Q: The target is a bacterial glyoxalase, with this sequence: MTRASLYLNFAGSSEEALTFYRSVLGGEFLGIMRFRDMPGAPEMSAADAEKVMHMTLPVGDNLMLHASDTLESRGQKLAVGNNFSIMLEPESKAEADRLFSQLSAGGVVEMPMQDMFWGDYYGAFTDRFGVQWMINFANPHSA

The starting design is a 78-residue minibinder: SKKKKKKRRKKRKKRILKIMHELVELFKEGKISAEEAIRRLYEGLKKEFEGEDEEEDIKEKEFLADSFVYYMIWLENQ

This is the structural model for those sequences.
């Protein structure tokens, strides 16, 4: 079966962002490789060397979050888009409220959690790192 | 034991990082392509993880492979 994962890019805040996501979603990092950890890296500032080349946070059995830092000094430009969101589908309204409250802290609420006309419990926001999220709890009934 | 497994995994990671170093140097010297470096790392990972069926080992192998692939792509675009 085809599987998907998310590869996020940040301008130096990958570790901070994924640490925040871990505090809300749980899990353990598989690892963090900084530019200084990689053999044969070209010359770079100490600040850039400490940035994340690659890190991974598995979230439960269904989601893998990868991240890396763009290096502006080396011509990598980060553009934060508004054309996608990460959707979480918790198993209860209580968990939906917890996820919404914790992930949206310091961010911008676009739609507060509410019952939608089609029966789902839904909310949407941009978190404090610029990542867009949707939380949707479907009513329990046979699919 | 957990302590002996942790030490064994740590030594394995060090060997793999050394392999990565050698492959990156060959790439920088123009002796192999990024694709060939990646292929050789997969061969090294296959050898180093032979017979390792625990979830932690499978995840570590995957993480090290992914890290090297992304690093070689990054290097190629520098």
């Amino acid at each position: 079966m085809t599987r998907a994962s998310l590869y996020l890019n940040f301008a130096g805040s990958s570790e901070e962002a994924l640490t925040f996501y871990r505090s809300v979603l749980g899990g353990e990092f598989l690892g963090i490789m900084r530019f200084r950890d990689m053999p044969g890296a070209p010359e770079m500032s100490a600040a850039d060397a400490e940035k994340v080349m690659h890190m991974t946070l598995p979230v439960g059995d269904n989601l893998m979050l990868h991240a890396s830092d763009t290096l502006e000094s080396r011509g990598q430009k980060l553009a934060v888009g508004n054309n996608f969101s990460i959707m979480l589908e918790p198993e209860s309204k209580a968990e939906a409220d917890r996820l919404f409250s914790q992930l949206s802290a310091g961010g911008v609420v676009e739609m507060p959690m509410q019952d939608m006309f089609w029966g789902d419990y839904y909310g949407a926001f941009t978190d404090r790192f610029g990542v867009q999220w949707m939380i949707n709890f479907a009513n329990p009934h046979s699919a | 034991s957990k302590k002996k497994k942790k030490k064994r995994r740590k030594k394995r990671k060090k060997r793999i990082l050394k392999i990565m170093h050698e492959l990156v140097e060959l790439f920088k010297e123009g002796k192999i392509s990024a694709e060939e470096a990646i292929r050789r790392l997969y061969e090294g990972l296959k050898k180093e993880f032979e017979g390792e069926d625990e979830e932690e080992d499978i995840k570590e192998k995957e993480f090290l492979a992914d890290s090297f692939v992304y690093y070689m792509i990054w290097l190629e675009n520098q």

How does it sit?

A: Its third helix supplies most contacts. Binder Phe63 lies across target strands around Leu30 and His54, while binder Tyr71 and Trp74 meet the target loop running from Met38 to Pro42. The first helix also touches that loop. All structures and binding effects here are computed predictions, not measurements.

Q: What does L17M+Y71W do?

A: The modelled interface improves, and this candidate becomes the reference, the design that further changes build on. Binder Trp71 loses tyrosine's backbone hydrogen bond to target Ala41, keeps the one to Pro39, and adds packing against Phe35 and Ala41. The larger ring may fill this nonpolar site better, though binder Met17, which only grazes the target, could contribute.

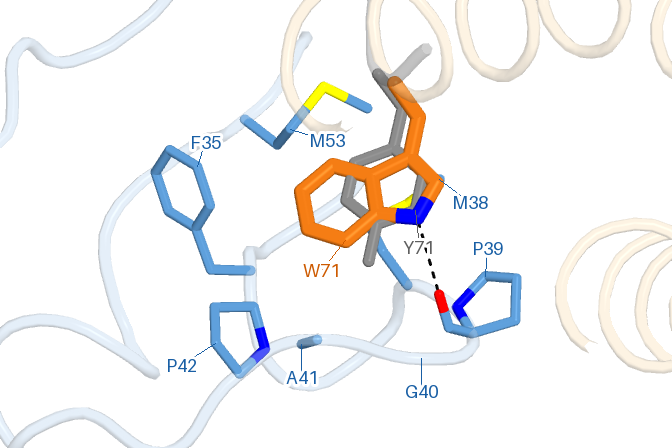
Y71W, old side chain gray and new orange, with target Phe35, Met38, Pro39 and Ala41 in blue. Throughout, dashed lines are the polar contacts of just the one model drawn; only those that persist from model to model count as bonds in the text.

Q: And V24F+L64S?

A: Binding is predicted to weaken greatly, and no reliable pose emerges. In the reference, binder Val24 rests on target Pro39 and binder Leu64 skims target Met33. Phenylalanine may crowd the loop, or serine may undermine the binder's own packing.

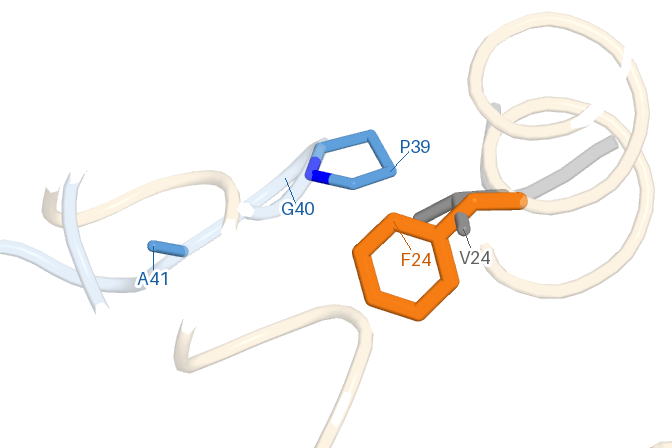
V24F, laid onto the reference pose, near target Pro39, Gly40 and Ala41.

Q: What about K28E+F63W+D66E+Y70F?

A: The modelled interface deteriorates. Binder Trp63 and Glu66 both form hydrogen bonds to target His54, but binder Glu28 loses lysine's bond to the target Gly40 backbone. Glutamate cannot donate a hydrogen bond to a carbonyl, which may be part of the cost.

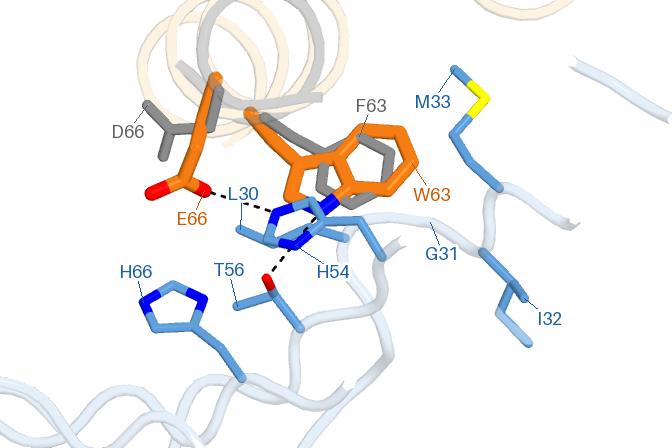
F63W+D66E beside target Met33, His54 and Thr56.

Q: How does K28A+K59R+F63Y+D66L fare?

A: It is predicted to weaken binding sharply. Binder Arg59 and Tyr63 gain backbone hydrogen bonds to target Gly60 and Ile32, respectively, and binder Leu66 adds packing, while binder Ala28 lets go of target Gly40. More contacts need not mean a better design.

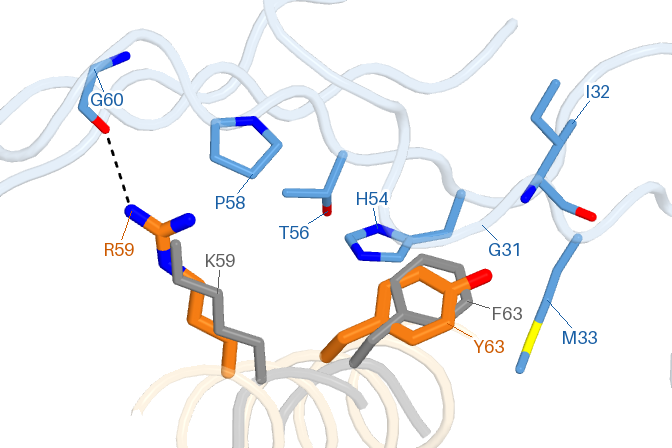
F63Y+K59R with target Ile32, His54, Pro58 and Gly60.

Q: And V24E+K28R+F63V+Q78M?

A: The modelled interface deteriorates severely, leaving the binder's placement uncertain. Valine probably cannot cover the strand surface beneath binder Phe63, and binder Glu24 puts charge where valine met target Pro39. Neither effect is isolated.

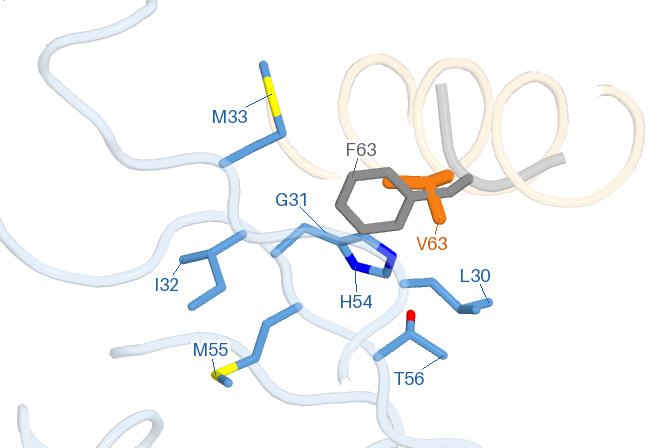
F63V with target Leu30, Met33 and His54.

Q: What happens with S67D+W71Y?

A: Predicted binding weakens greatly, with no dependable pose. The starting design accommodates tyrosine at 71, so suspicion falls on binder Asp67. It may bury a charge where serine lightly touched target Met33, Met38 and Met53.

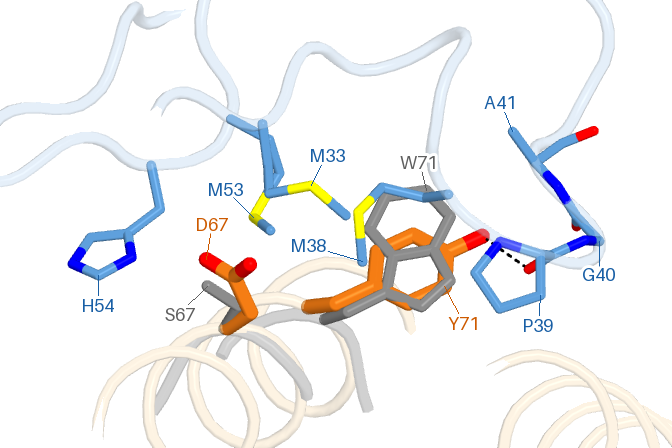
W71Y+S67D with target Met33, Met38, Pro39 and Met53.

Q: What about F63Y+W74Y?

A: The modelled interface deteriorates markedly. Binder Tyr63 bonds to the backbone of target Gly31 and Ile32 but loses packing on Met55 and Thr56, perhaps because its hydroxyl shifts the ring. Binder Tyr74 trades contact with target Arg74 for Leu71, which may also matter.

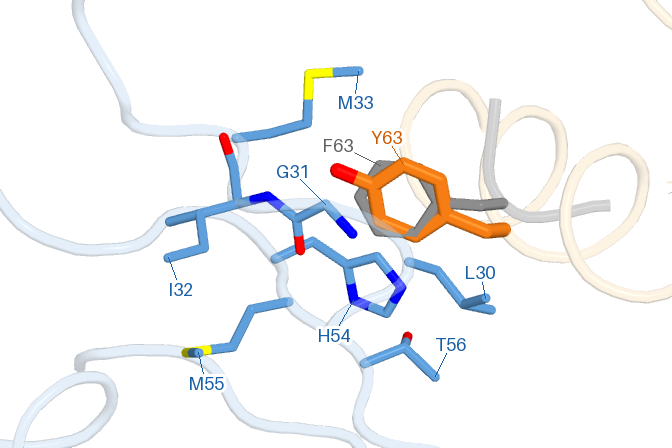
F63Y beside target Gly31, Ile32, Met55 and Thr56.

Q: And H21N+L75K?

A: This pair is predicted to weaken binding. Binder Asn21 still meets target Pro39. Binder Lys75 gains a hydrogen bond to the target Gly40 backbone as binder Lys28 loses its own, suggesting that the lysines compete.

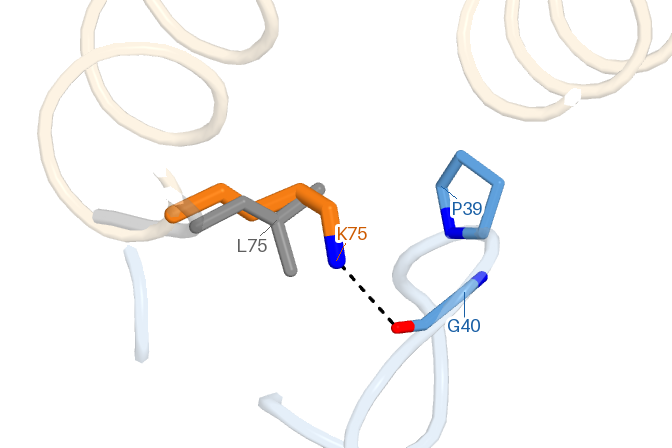
L75K near target Pro39 and Gly40.

Q: What does E29A+Y70I do?

A: It improves the modelled interface, and both changes join the reference. Binder Ile70 keeps tyrosine's contacts with target Tyr7 and His54 and adds Met53, so a branched nonpolar side chain may fit better. Binder position 29 has no lasting target contact, though alanine could favor the helix.

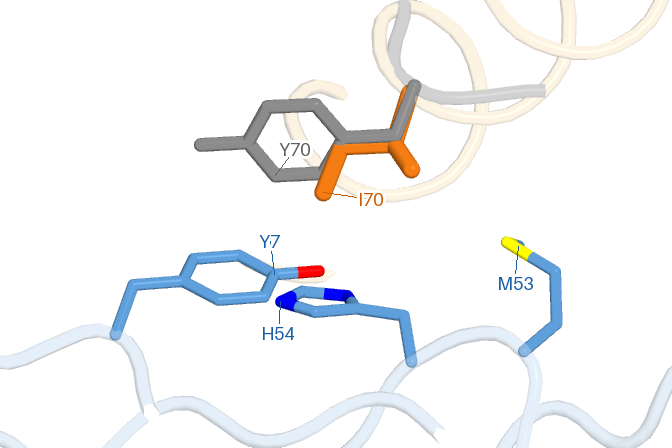
Y70I with target Tyr7, Met53 and His54.

Q: How about W71V+W74D?

A: Binding is predicted to weaken substantially. Binder Asp74 forms a salt bridge with target Arg74, but the tryptophans' packing on target Phe35 and Pro42 disappears, as does the backbone bond to Pro39. One charge pair apparently cannot replace two broad rings.

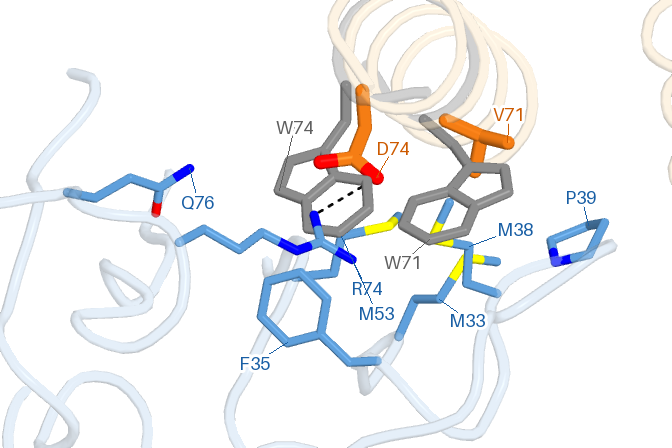
W71V+W74D with target Phe35, Met38, Pro39 and Arg74.

Q: And D66N+S67Q+I70E+L75S?

A: Here the modelled interface deteriorates greatly. Binder Gln67 loses the hydrogen bond that serine now makes to target His54, and binder Glu70 gives up target Met53 and His54. A carboxylate probably suits that patch less than isoleucine does.

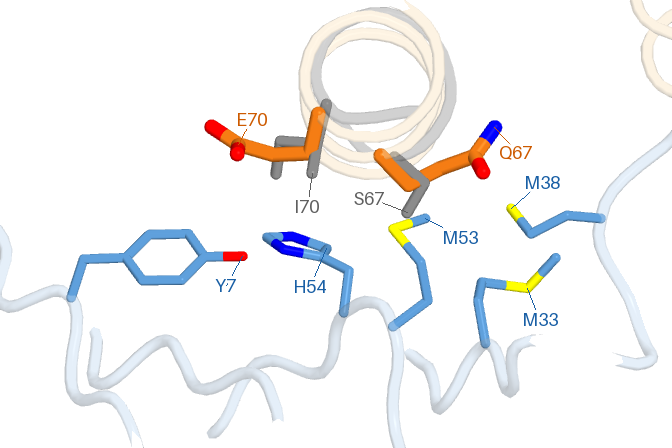
S67Q+I70E beside target Tyr7, Met33, Met53 and His54.

Q: What comes of K59E+Q78R?

A: Predicted binding weakens. Binder Glu59 still leans on target Leu30. Binder Arg78, however, replaces a hydrogen bond to target Arg74 with a close approach between positive charges, making repulsion a plausible cause.

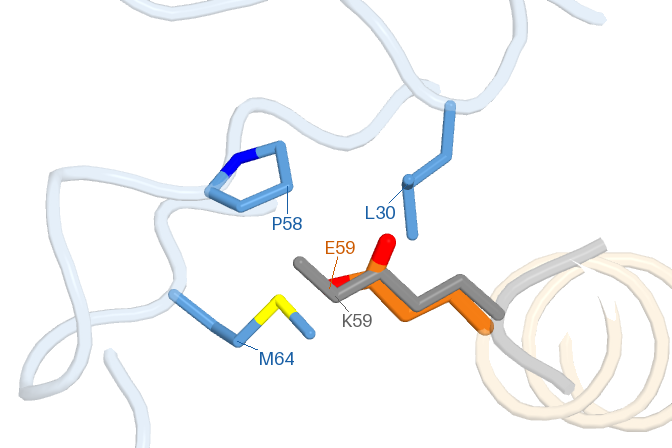
K59E near target Leu30, Pro58 and Met64.

Q: And K13R+M17V+F63P+I70L?

A: The modelled interface deteriorates steeply. Of phenylalanine's broad footprint, binder Pro63 retains only target Leu30, and proline may also distort the helix. Binder Leu70 loses target Met53 as well.

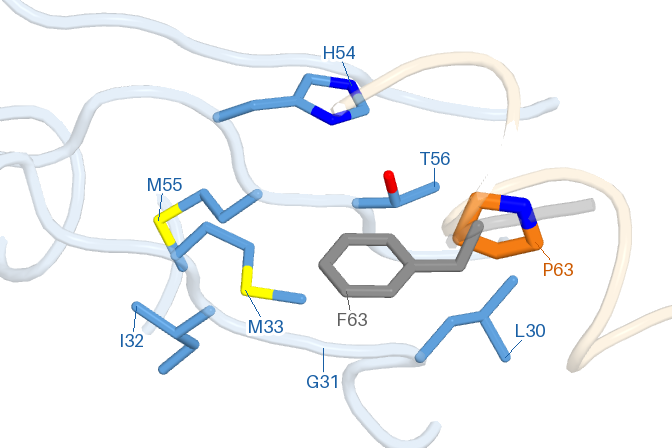
F63P with target Leu30, Met33 and His54.

Q: What about H21Y+W71Y?

A: This candidate is predicted to weaken binding. Binder Tyr21 stays against target Pro39. Binder Tyr71 regains the backbone bond to target Ala41 but sheds packing on Phe35 and Ala41, consistent with ring coverage mattering more than that bond.

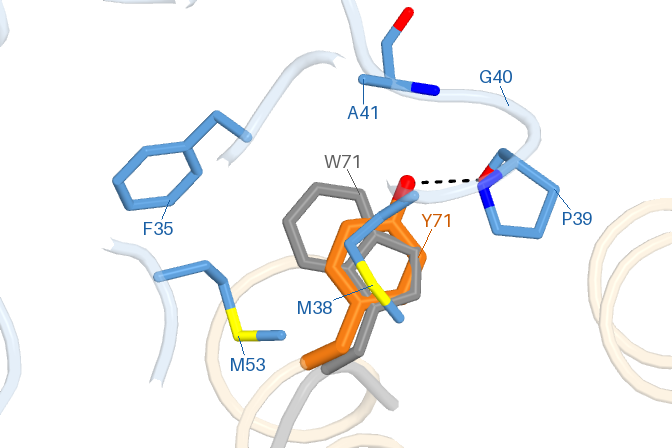
W71Y beside target Phe35, Pro39 and Ala41.

Q: How does V24L+E62Q do?

A: It makes the modelled interface deteriorate sharply. Binder Leu24 still touches target Pro39, and binder position 62 remains without a steady partner. Binder Lys28 loses its bond to target Gly40, possibly through crowding, but the contacts hardly explain so large an effect.

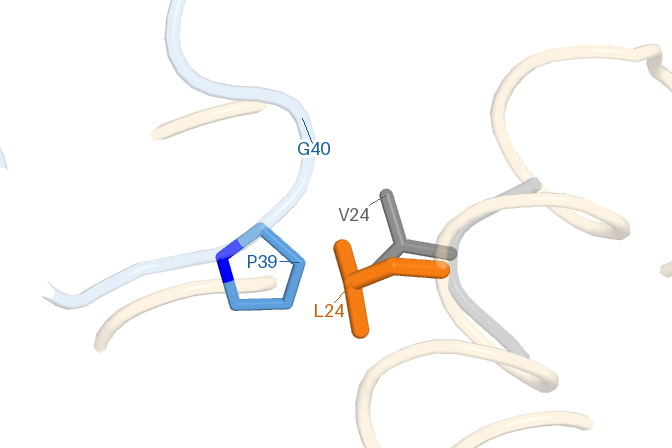
V24L near target Pro39 and Gly40.

Q: And H21E+Y42K+E56K+E60L?

A: Together they are predicted to strengthen binding, and all enter the reference. Binder Lys56 forms a salt bridge with target Glu28, and binder Leu60 settles against target Leu30, where neither original glutamate made steady contact. Binder Glu21 keeps target Pro39, while binder Lys42 stays off the interface. The new contacts plausibly explain the gain, though neither is tested alone.

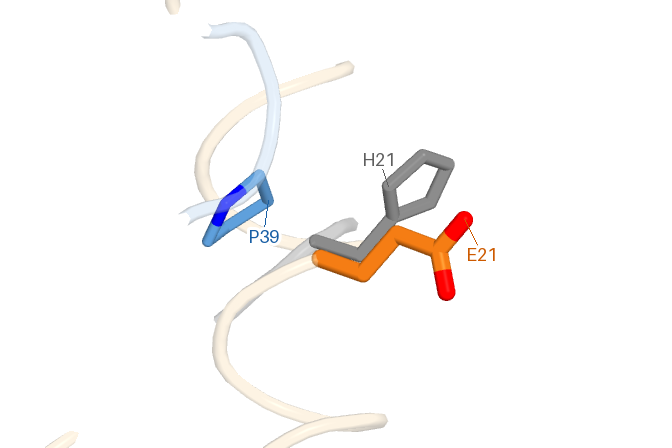
H21E beside target Pro39.

Q: Which design comes out best?

A: That one, whose modelled interface improves greatly on the start and is confidently predicted. It carries L17M+H21E+E29A+Y42K+E56K+E60L+Y70I+Y71W.

Its sequence is: SKKKKKKRRKKRKKRIMKIMEELVELFKAGKISAEEAIRRLKEGLKKEFEGEDEEKDIKLKEFLADSFVIWMIWLENQ

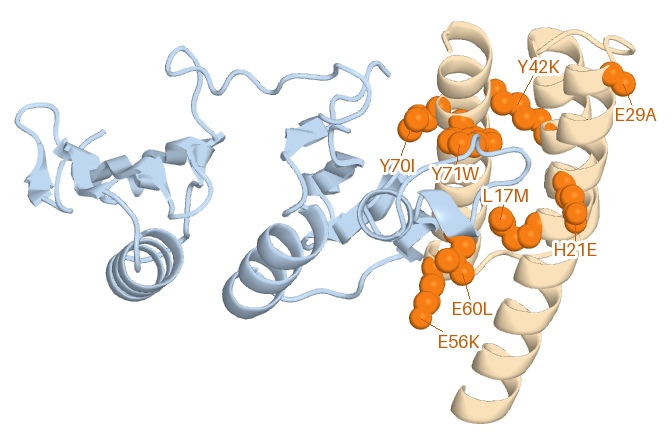
The final complex, target pale blue and binder pale orange, with side chains that differ from the start as orange spheres.

Q: What does this target want from a binder?

A: The predictions favor a largely nonpolar face on the binder's third helix: Phe63 across the target strands, Ile70 against target Tyr7 and Met53, and tryptophans at binder positions 71 and 74 over target Phe35 and the neighboring loop. At one end, they favor binder Leu60 on target Leu30 and a positive charge at binder position 56 facing target Glu28. They also favor keeping the binder's compact Val24 and its hydrogen bonds from Lys28, Ser67 and Gln78 to target Gly40, His54 and Arg74, respectively.

They disfavor candidates that replace binder Phe63, shrink the tryptophans, enlarge position 24, put acids at 67 or 70, or bring positive charge beside target Arg74. Because every candidate combines changes, each preference remains an inference.